# Redesigning an antibody Fv against a Shewanella TPR repeat protein

Target, a TPR repeat protein from Shewanella (possibly one domain of it), whose residues carry no prefix: MQLNGDEMENWQQLMNSGNQHFKEAAWLDAQYCYQQAVSLIENEWSHQLSDRELLFAWIAGMHNLAHLYESQHQSEMALHYLKHAHKQVQTLSADDSVCAEVRSSAFNSLSLTIPPLLDFAKRHPICDDCVSALEDTAASLGGQSSALH

Starting Fv, with heavy (H:) and light (L:) chains each numbered sequentially: VH: DVQLQESGPSLVKPSQTLSLTCSVTGDSSGSGAWSWIRKFPGNRLEYMGYVGFRLIPEYNPSLKSRISITRDTSKNQYYLDLNSVTTEDTATYYCANRNTDYWGQGTLVTVSA VL: DIVLTQSPATLSVTPGNSVSLSCRASQSVFHNLHWYQQKSHESPRLLIKYVVYRESGIPSRFRGRGRGTRFRLSINSVETEDFGMYFCQQSQFFPYTFGGGTKLEIK

Predicted structure:
Amino acid sequence: MQLNGDEMENWQQLMNSGNQHFKEAAWLDAQYCYQQAVSLIENEWSHQLSDRELLFAWIAGMHNLAHLYESQHQSEMALHYLKHAHKQVQTLSADDSVCAEVRSSAFNSLSLTIPPLLDFAKRHPICDDCVSALEDTAASLGGQSSALH
Amino acid sequence: DVQLQESGPSLVKPSQTLSLTCSVTGDSSGSGAWSWIRKFPGNRLEYMGYVGFRLIPEYNPSLKSRISITRDTSKNQYYLDLNSVTTEDTATYYCANRNTDYWGQGTLVTVSA
Amino acid sequence: DIVLTQSPATLSVTPGNSVSLSCRASQSVFHNLHWYQQKSHESPRLLIKYVVYRESGIPSRFRGRGRGTRFRLSINSVETEDFGMYFCQQSQFFPYTFGGGTKLEIK
Repeated sequence: MQLNGDEMENWQQLMNSGNQHFKEAAWLDAQYCYQQAVSLIENEWSHQLSDRELLFAWIAGMHNLAHLYESQHQSEMALHYLKHAHKQVQTLSADDSVCAEVRSSAFNSLSLTIPPLLDFAKRHPICDDCVSALEDTAASLGGQSSALH
Repeated sequence: DVQLQESGPSLVKPSQTLSLTCSVTGDSSGSGAWSWIRKFPGNRLEYMGYVGFRLIPEYNPSLKSRISITRDTSKNQYYLDLNSVTTEDTATYYCANRNTDYWGQGTLVTVSA
Repeated sequence: DIVLTQSPATLSVTPGNSVSLSCRASQSVFHNLHWYQQKSHESPRLLIKYVVYRESGIPSRFRGRGRGTRFRLSINSVETEDFGMYFCQQSQFFPYTFGGGTKLEIK
């Protein structure tokens, strides 16, 4: 069903609708819902970089799109979204122009962006150096967390 | 209402740098990523690239290292720099959000000696 | 880069008749194909996202269909306000690319 754009849906409603369409294998409707949700999240997030809920929602949106593409046997696009999520979060974690709270939140969120890439690598070949780099970063997160205690 | 407005010179000499500014005003203008698109004489459109808020910019390979898209977070402004222009860079330049839902009015830039 | 080929380059139609505009991609863009309208002296206007989803305020006489490499935009009962340029655009892989356009003009 195509909705007219006369009423504004929030990103939570769009994400939920996307998930329902995904369960029903309505791939195009799911893609549309996820893309619109991501657009709204990016809009709000640009005004509130420290909002962890928006960061997590953005990552979830990227991962939902990746799963959607993988379910349709488009592994290149699935990898694109998984890598995009990881690279953007990694870049934010090292961005000296933002406050330390934002950098720390992004760094901790690498625990969300790395496992799906490693799991993807089990199902589809990606370069060995890429996998090793992800595993090294994952090990660093574990050591970093221990050091904070 | 979202409003995007391009500004900058309308005439640039060959070999110089074309510099344009996109100013964004209004509610809902806060897309996290902004793009530049140009329309050549003869109606050919080219997506030049985008930059996001703290996102890695992506540039059309056809522009090589000539292009830079940057932002000023304090002014809600986005910038295009295109180096070493030639007459083939004569076009109407538009700023838009990354997904091109919202477009500016466009500014014609002529590259001529 | 993914090349989008639009045909015909010019389409002349009497208001009230229906038309179909073609966009062909050099490789599969799945459903990541969008349609824009541009009237004289105006900025491009997004009509349809992801092949089939009309944007807010776009009349139901505009319909898209297709998948993969072949796409069409149909305009049922063309109105005088519909004349202008129509572009397809793909967003499967960067750089995003546009078709060369179809000019819809009065017959």

No binding was measured; every structure and outcome here is a computed prediction.

## L:V52→T

My read on L:V52→T was a probable loss of predicted affinity against the baseline, at this point the starting design. The valine, in CDR-L2, only grazed target L28, yet the threonine candidate could not be placed reliably. Exchanging a methyl for a hydroxyl may have disfavored that nonpolar spot, but so faint a contact explained little.

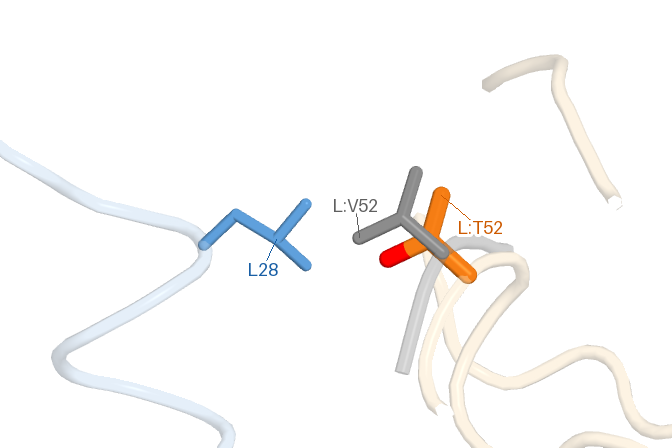
L:V52→T beside target L28, with the old side chain gray, the new one orange and target residues blue. Throughout, dashed lines are the polar contacts of just the one model drawn; the text counts only contacts that most of the models share.

## L:Y53→F

With L:Y53→F introduced, binding was predicted to weaken sharply. This CDR-L2 tyrosine lay against L28 and Y32 on a target helix and hydrogen-bonded to D29. Phenylalanine kept the ring but lacked the hydroxyl, and no dependable binding mode emerged. I inferred that the bond to D29 mattered.

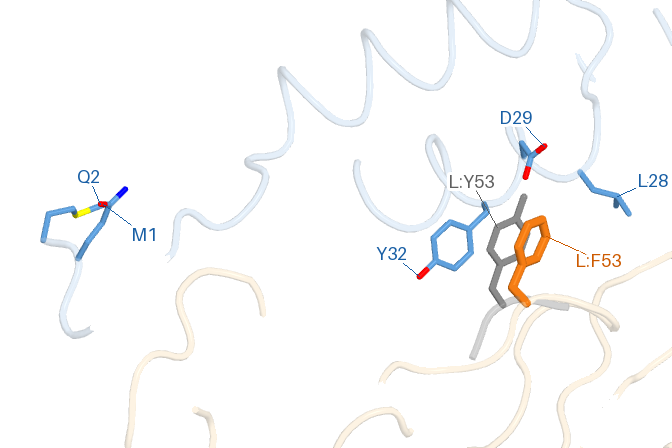
L:Y53→F with target L28, D29 and Y32.

## L:Y53→S

The modeling suggested that L:Y53→S greatly loosened binding relative to the baseline. The candidate's position on the target was unresolved. Serine offered a hydroxyl, but presumably on too short a side chain to reach D29 or cover L28 and Y32.

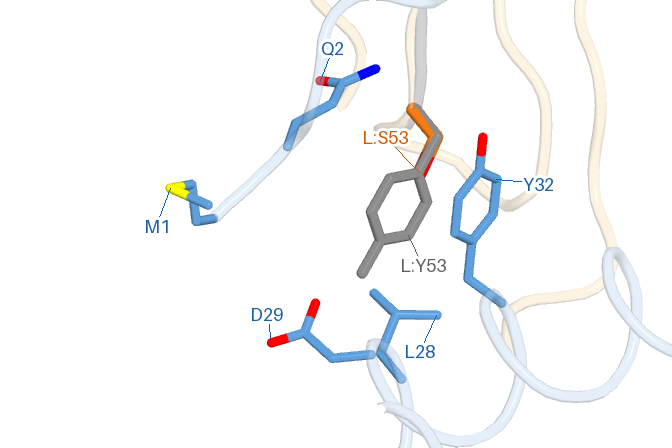
L:Y53→S laid onto the earlier design's pose, with target L28, D29 and Y32.

## H:I56→L

After H:I56→L, the binder was predicted to engage the target about as before. In CDR-H2, isoleucine touched T91, while leucine also reached K87 and Q88 on the same helix. The wider contact brought no evident benefit, and isoleucine stayed.

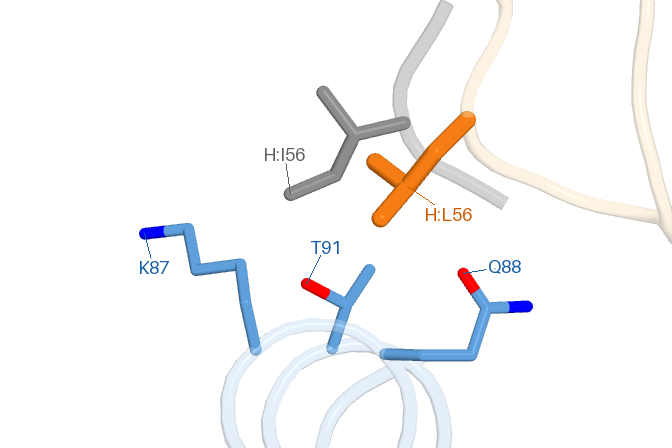
H:I56→L with target K87, Q88 and T91.

## L:Y50→N

L:Y50→N raised the prospect of a large loss in computed affinity. This CDR-L2 tyrosine rested across Q31, Y32 and Q35, and with asparagine the complex became uncertain. A small amide probably could not replace the broad surface that the ring laid against the helix.

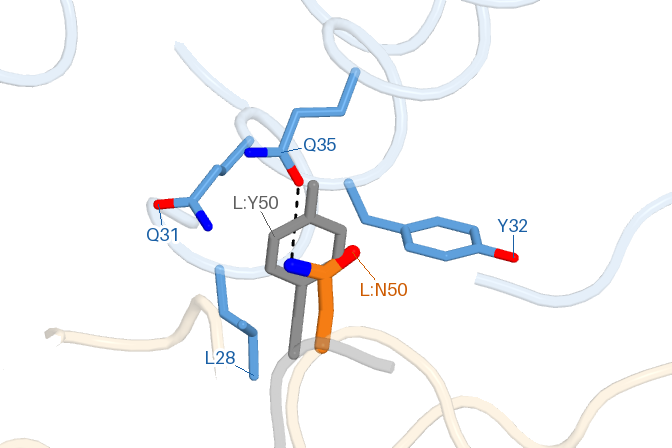
L:Y50→N with target L28, Q31, Y32 and Q35.

## L:Y53→F + L:F93→L

L:Y53→F + L:F93→L made what was predicted to be a far poorer binder than the baseline. The pair removed the hydroxyl that bonded to D29 and the CDR-L3 ring that met M77, and no trustworthy pose remained. L:Y53→F had done similar damage alone, so this said little about the leucine.

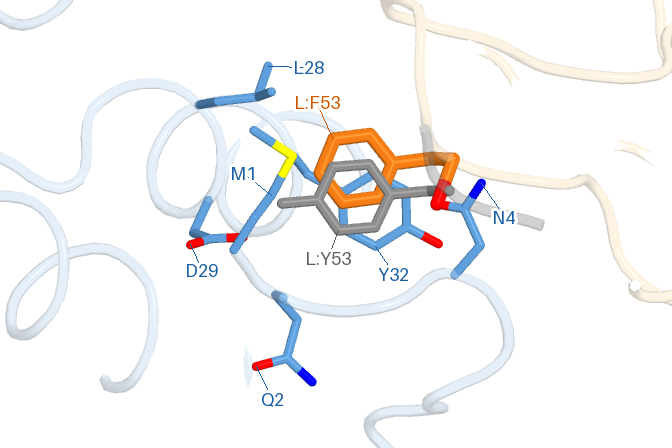
L:Y53→F, from the paired replacement, with target L28, D29 and Y32.

## L:F30→H

I read L:F30→H as probably making no real difference to predicted affinity. The CDR-L1 phenylalanine leaned on Q74 in a target loop. Histidine kept that contact and added a hydrogen bond to the same residue. Such a bond may merely replace one to water, and it was not enough to change the baseline.

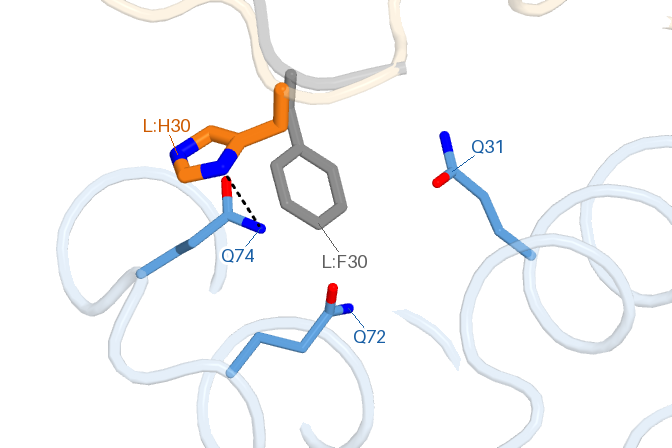
L:F30→H with target Q31, Q72 and Q74.

## L:F30→M

When L:F30→M was introduced, predicted binding improved. Where phenylalanine had met only Q74, methionine also reached Y69 and Q72 on the adjoining helix. Its flexible chain plausibly followed this surface better than either rigid ring. This candidate became the baseline.

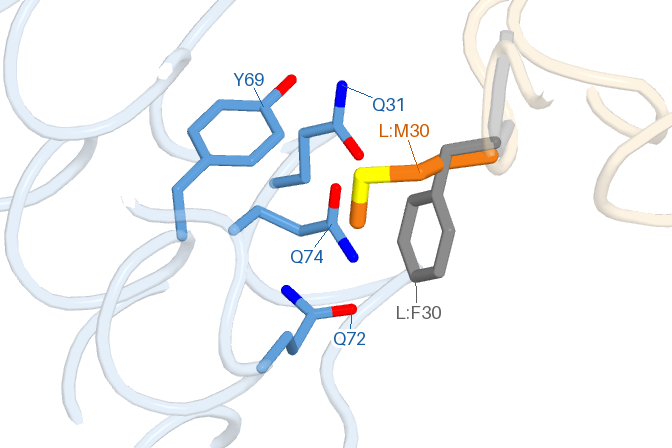
L:F30→M with target Y69, Q72 and Q74.

## H:S31→V + H:F53→L

The modeled complex suggested that H:S31→V + H:F53→L left binding essentially unchanged. In CDR-H1, serine had brushed N43 and S46, and valine brushed only N43. In CDR-H2, leucine kept the phenylalanine's contacts with E42 and W45 but lost S46. This region seemed tolerant, although offsetting effects could not be excluded. Neither replacement was kept.

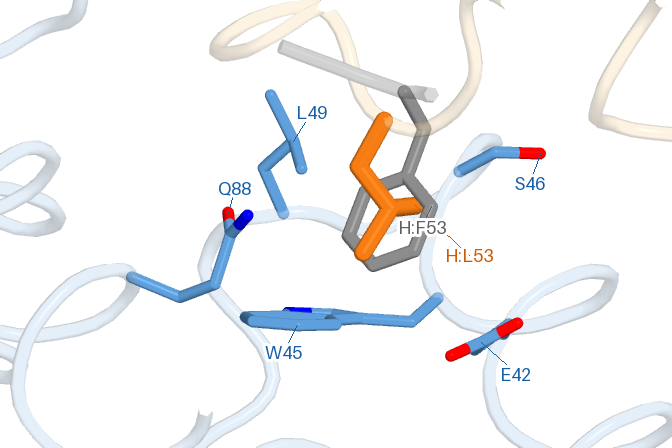
H:F53→L, from the paired replacement, with target E42, W45 and S46.

## L:Y53→I

Carrying L:Y53→I, the binder was expected to engage the target far less readily. No convincing complex was obtained. Isoleucine is hydrophobic enough for L28 and Y32, but it offered neither a flat ring nor a donor for D29, so nonpolar bulk alone appeared insufficient.

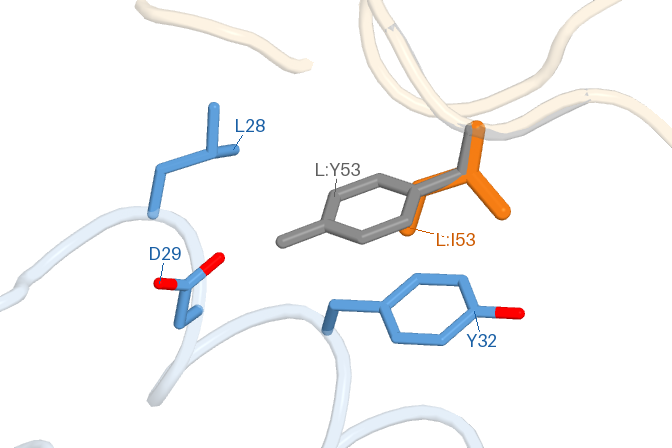
L:Y53→I laid onto the earlier design's pose, with target L28, D29 and Y32.

## H:F53→K

H:F53→K looked roughly neutral for computed affinity. Lysine gave up the ring's packing against E42, W45 and S46 and only skimmed E44, forming no salt bridge despite the nearby glutamates. The phenylalanine was retained, though its packing apparently contributed little.

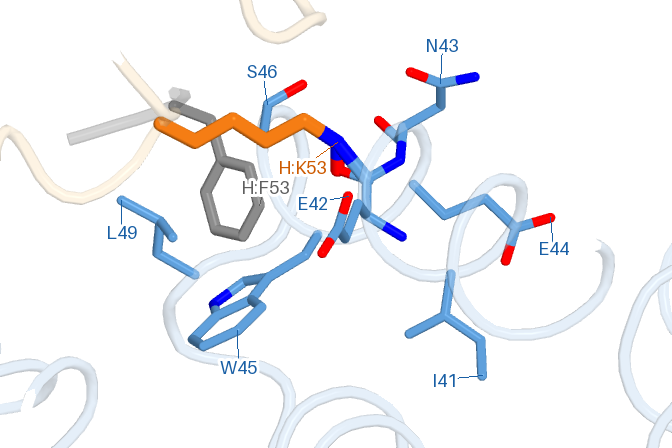
H:F53→K with target E42, E44, W45 and S46.

## L:Y53→N

L:Y53→N gave a much poorer predicted binder than the baseline. Its placement was again unreliable. Asparagine can donate a hydrogen bond, but it probably fell short of D29 and left L28 and Y32 uncovered. Taken together, the replacements here suggested a need for a hydroxyl held at the end of a ring.

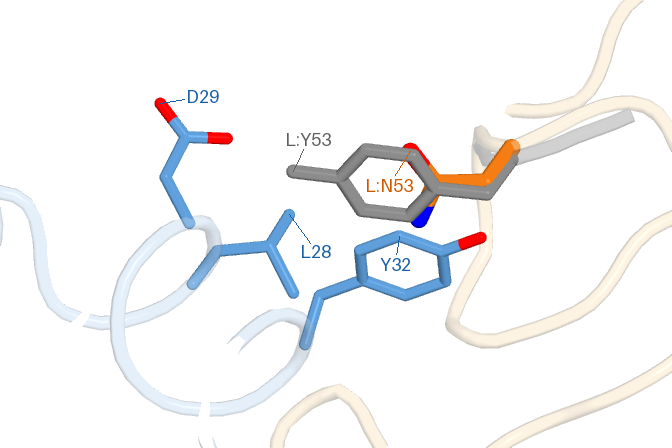
L:Y53→N laid onto the earlier design's pose, with target L28, D29 and Y32.

## L:F93→L

My reading of L:F93→L alone was that predicted affinity hardly moved. Leucine lost the contact with M77 and found no consistent partner, while elsewhere H:R54 gained packing against target L92. The ring seemed dispensable, which supported blaming L:Y53→F for the earlier pair's result. The baseline stood.

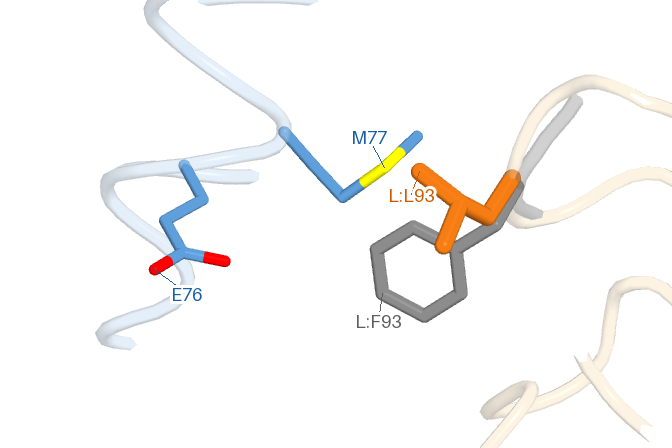
L:F93→L with target E76 and M77.

## H:L55→Y

With H:L55→Y in place, binding was expected to stay about the same. The CDR-H2 leucine had touched Q88, whereas tyrosine made no lasting contact, and H:F53 also lost S46. Both contacts were presumably peripheral. The replacement was not carried forward.

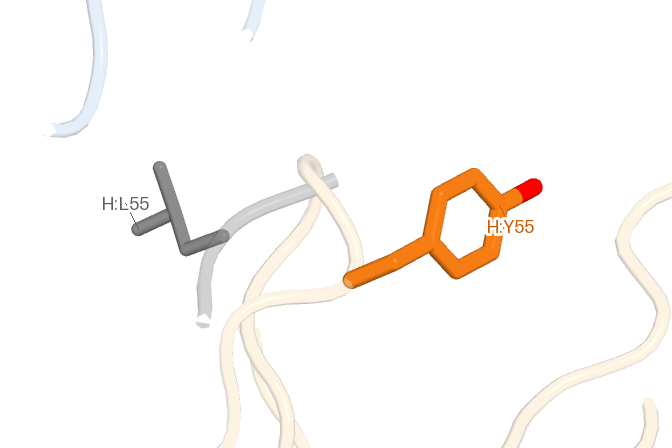
H:L55→Y with the old binder laid onto the new pose, and no target residue close enough to be drawn.

## H:R54→F + L:Y53→N

The modeling indicated that H:R54→F + L:Y53→N loosened binding severely. The CDR-H2 arginine had lain against L49 and V98 and hydrogen-bonded to S97, all in target loops, but the candidate could not be positioned with any assurance. Because L:Y53→N alone had been similarly damaging, the phenylalanine's effect could not be judged.

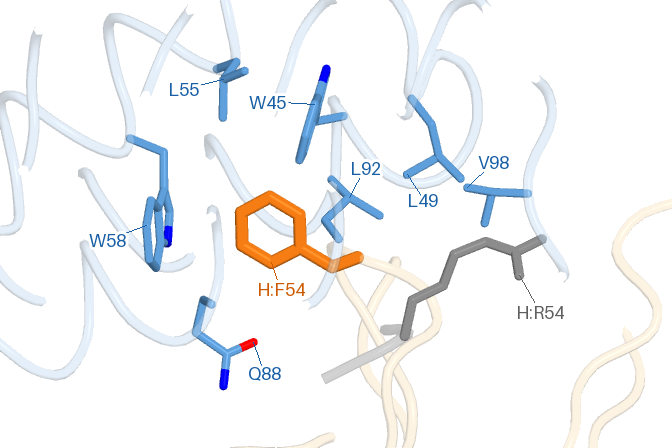
H:R54→F, from the paired replacement, with target L49, L92 and V98 among the surrounding residues.

## H:S31→G + L:Q92→F

Given H:S31→G + L:Q92→F, the binder was predicted to engage the target more readily. Glycine, like serine, barely met N43 and S46. In CDR-L3, phenylalanine kept the glutamine's contact with M77 and added Y69, while H:I56 lost T91. An aromatic ring suits methionine and tyrosine neighbors, but glycine could also have altered CDR-H1's conformation, and neither replacement was tested alone. Both entered the baseline.

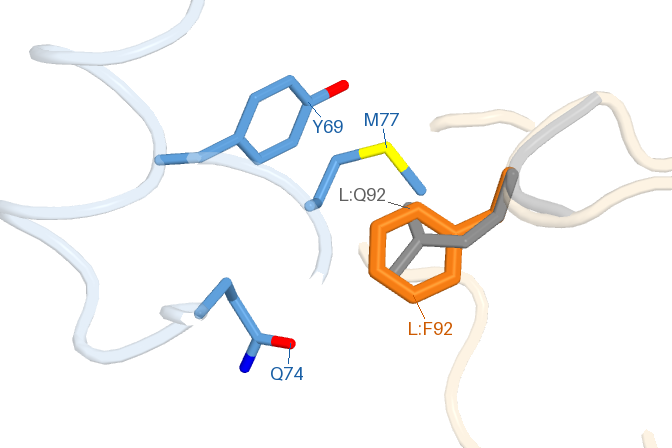
L:Q92→F, from the paired replacement, with target Y69, Q74 and M77.

## H:R54→Y

H:R54→Y pointed to a gain in computed affinity. In the updated baseline, arginine lay against L49 and L92 and formed a salt bridge with D95. Tyrosine gave up L49 and the charge pairing, but settled against T91, L92 and D95, hydrogen-bonded to D95 and made a backbone hydrogen bond with Q88. The ring probably fitted this helix end better while still giving the aspartate a polar partner. The replacement was kept.

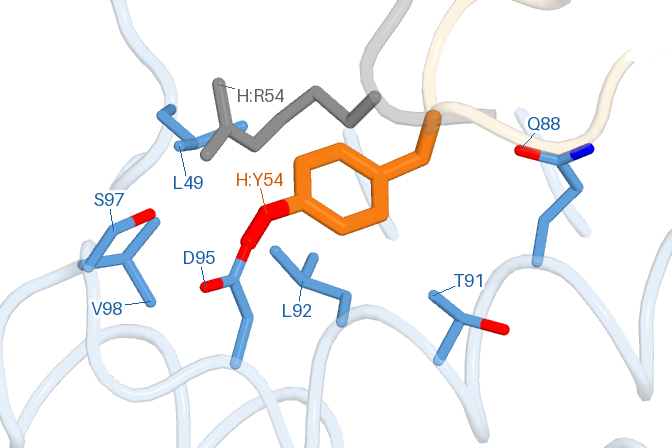
H:R54→Y with target L49, Q88, T91, L92 and D95.

## The resulting design

The best design combined L:F30→M, H:S31→G, L:Q92→F and H:R54→Y. It was predicted to bind far better than the start, although its interface was modeled with only moderate confidence.

Final sequence: VH: DVQLQESGPSLVKPSQTLSLTCSVTGDSSGGGAWSWIRKFPGNRLEYMGYVGFYLIPEYNPSLKSRISITRDTSKNQYYLDLNSVTTEDTATYYCANRNTDYWGQGTLVTVSA VL: DIVLTQSPATLSVTPGNSVSLSCRASQSVMHNLHWYQQKSHESPRLLIKYVVYRESGIPSRFRGRGRGTRFRLSINSVETEDFGMYFCQQSFFFPYTFGGGTKLEIK

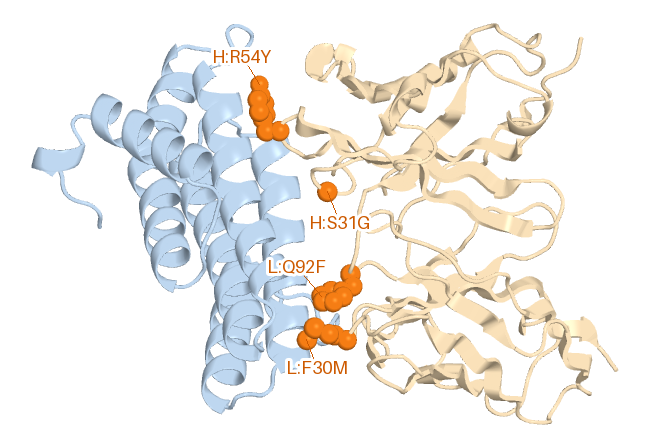
The whole final complex, with the target pale blue, the binder pale orange and side chains that differ from the start as orange spheres.

## What the predictions favored against this target

The predictions favored, above all, an intact CDR-L2 against the helix running from L28 to Q35. L:Y53 appeared to need both its ring, over L28 and Y32, and its hydroxyl, for D29. Phenylalanine, serine, isoleucine and asparagine all fared far worse. L:Y50 likewise seemed to need a broad side chain across Q31, Y32 and Q35, and even L:V52→T was unfavorable.

Around that core, the final model placed L:H31 against L28 and had hydrogen bonds from L:N32 to Q31, framework L:K49 to Q36 and H:N99 to S39. None of these positions was varied, so their importance remained untested.

The predicted gains came with broader packing on two other patches. Near Y69, the models favored flexible methionine at L:30, reaching Q72 and Q74, and phenylalanine at L:92 beside M77, the latter supported only together with glycine at H:31. Between Q88 and D95, they favored tyrosine at H:54, combining a ring with a hydrogen-bond donor.

The replacements tried at H:53, H:55, H:56 and L:93 made little difference, and extra contact alone did not guarantee improvement. The predictions argued for fitting side chains to the Y69 and L92 patches while avoiding any trimming of the CDR-L2 tyrosines.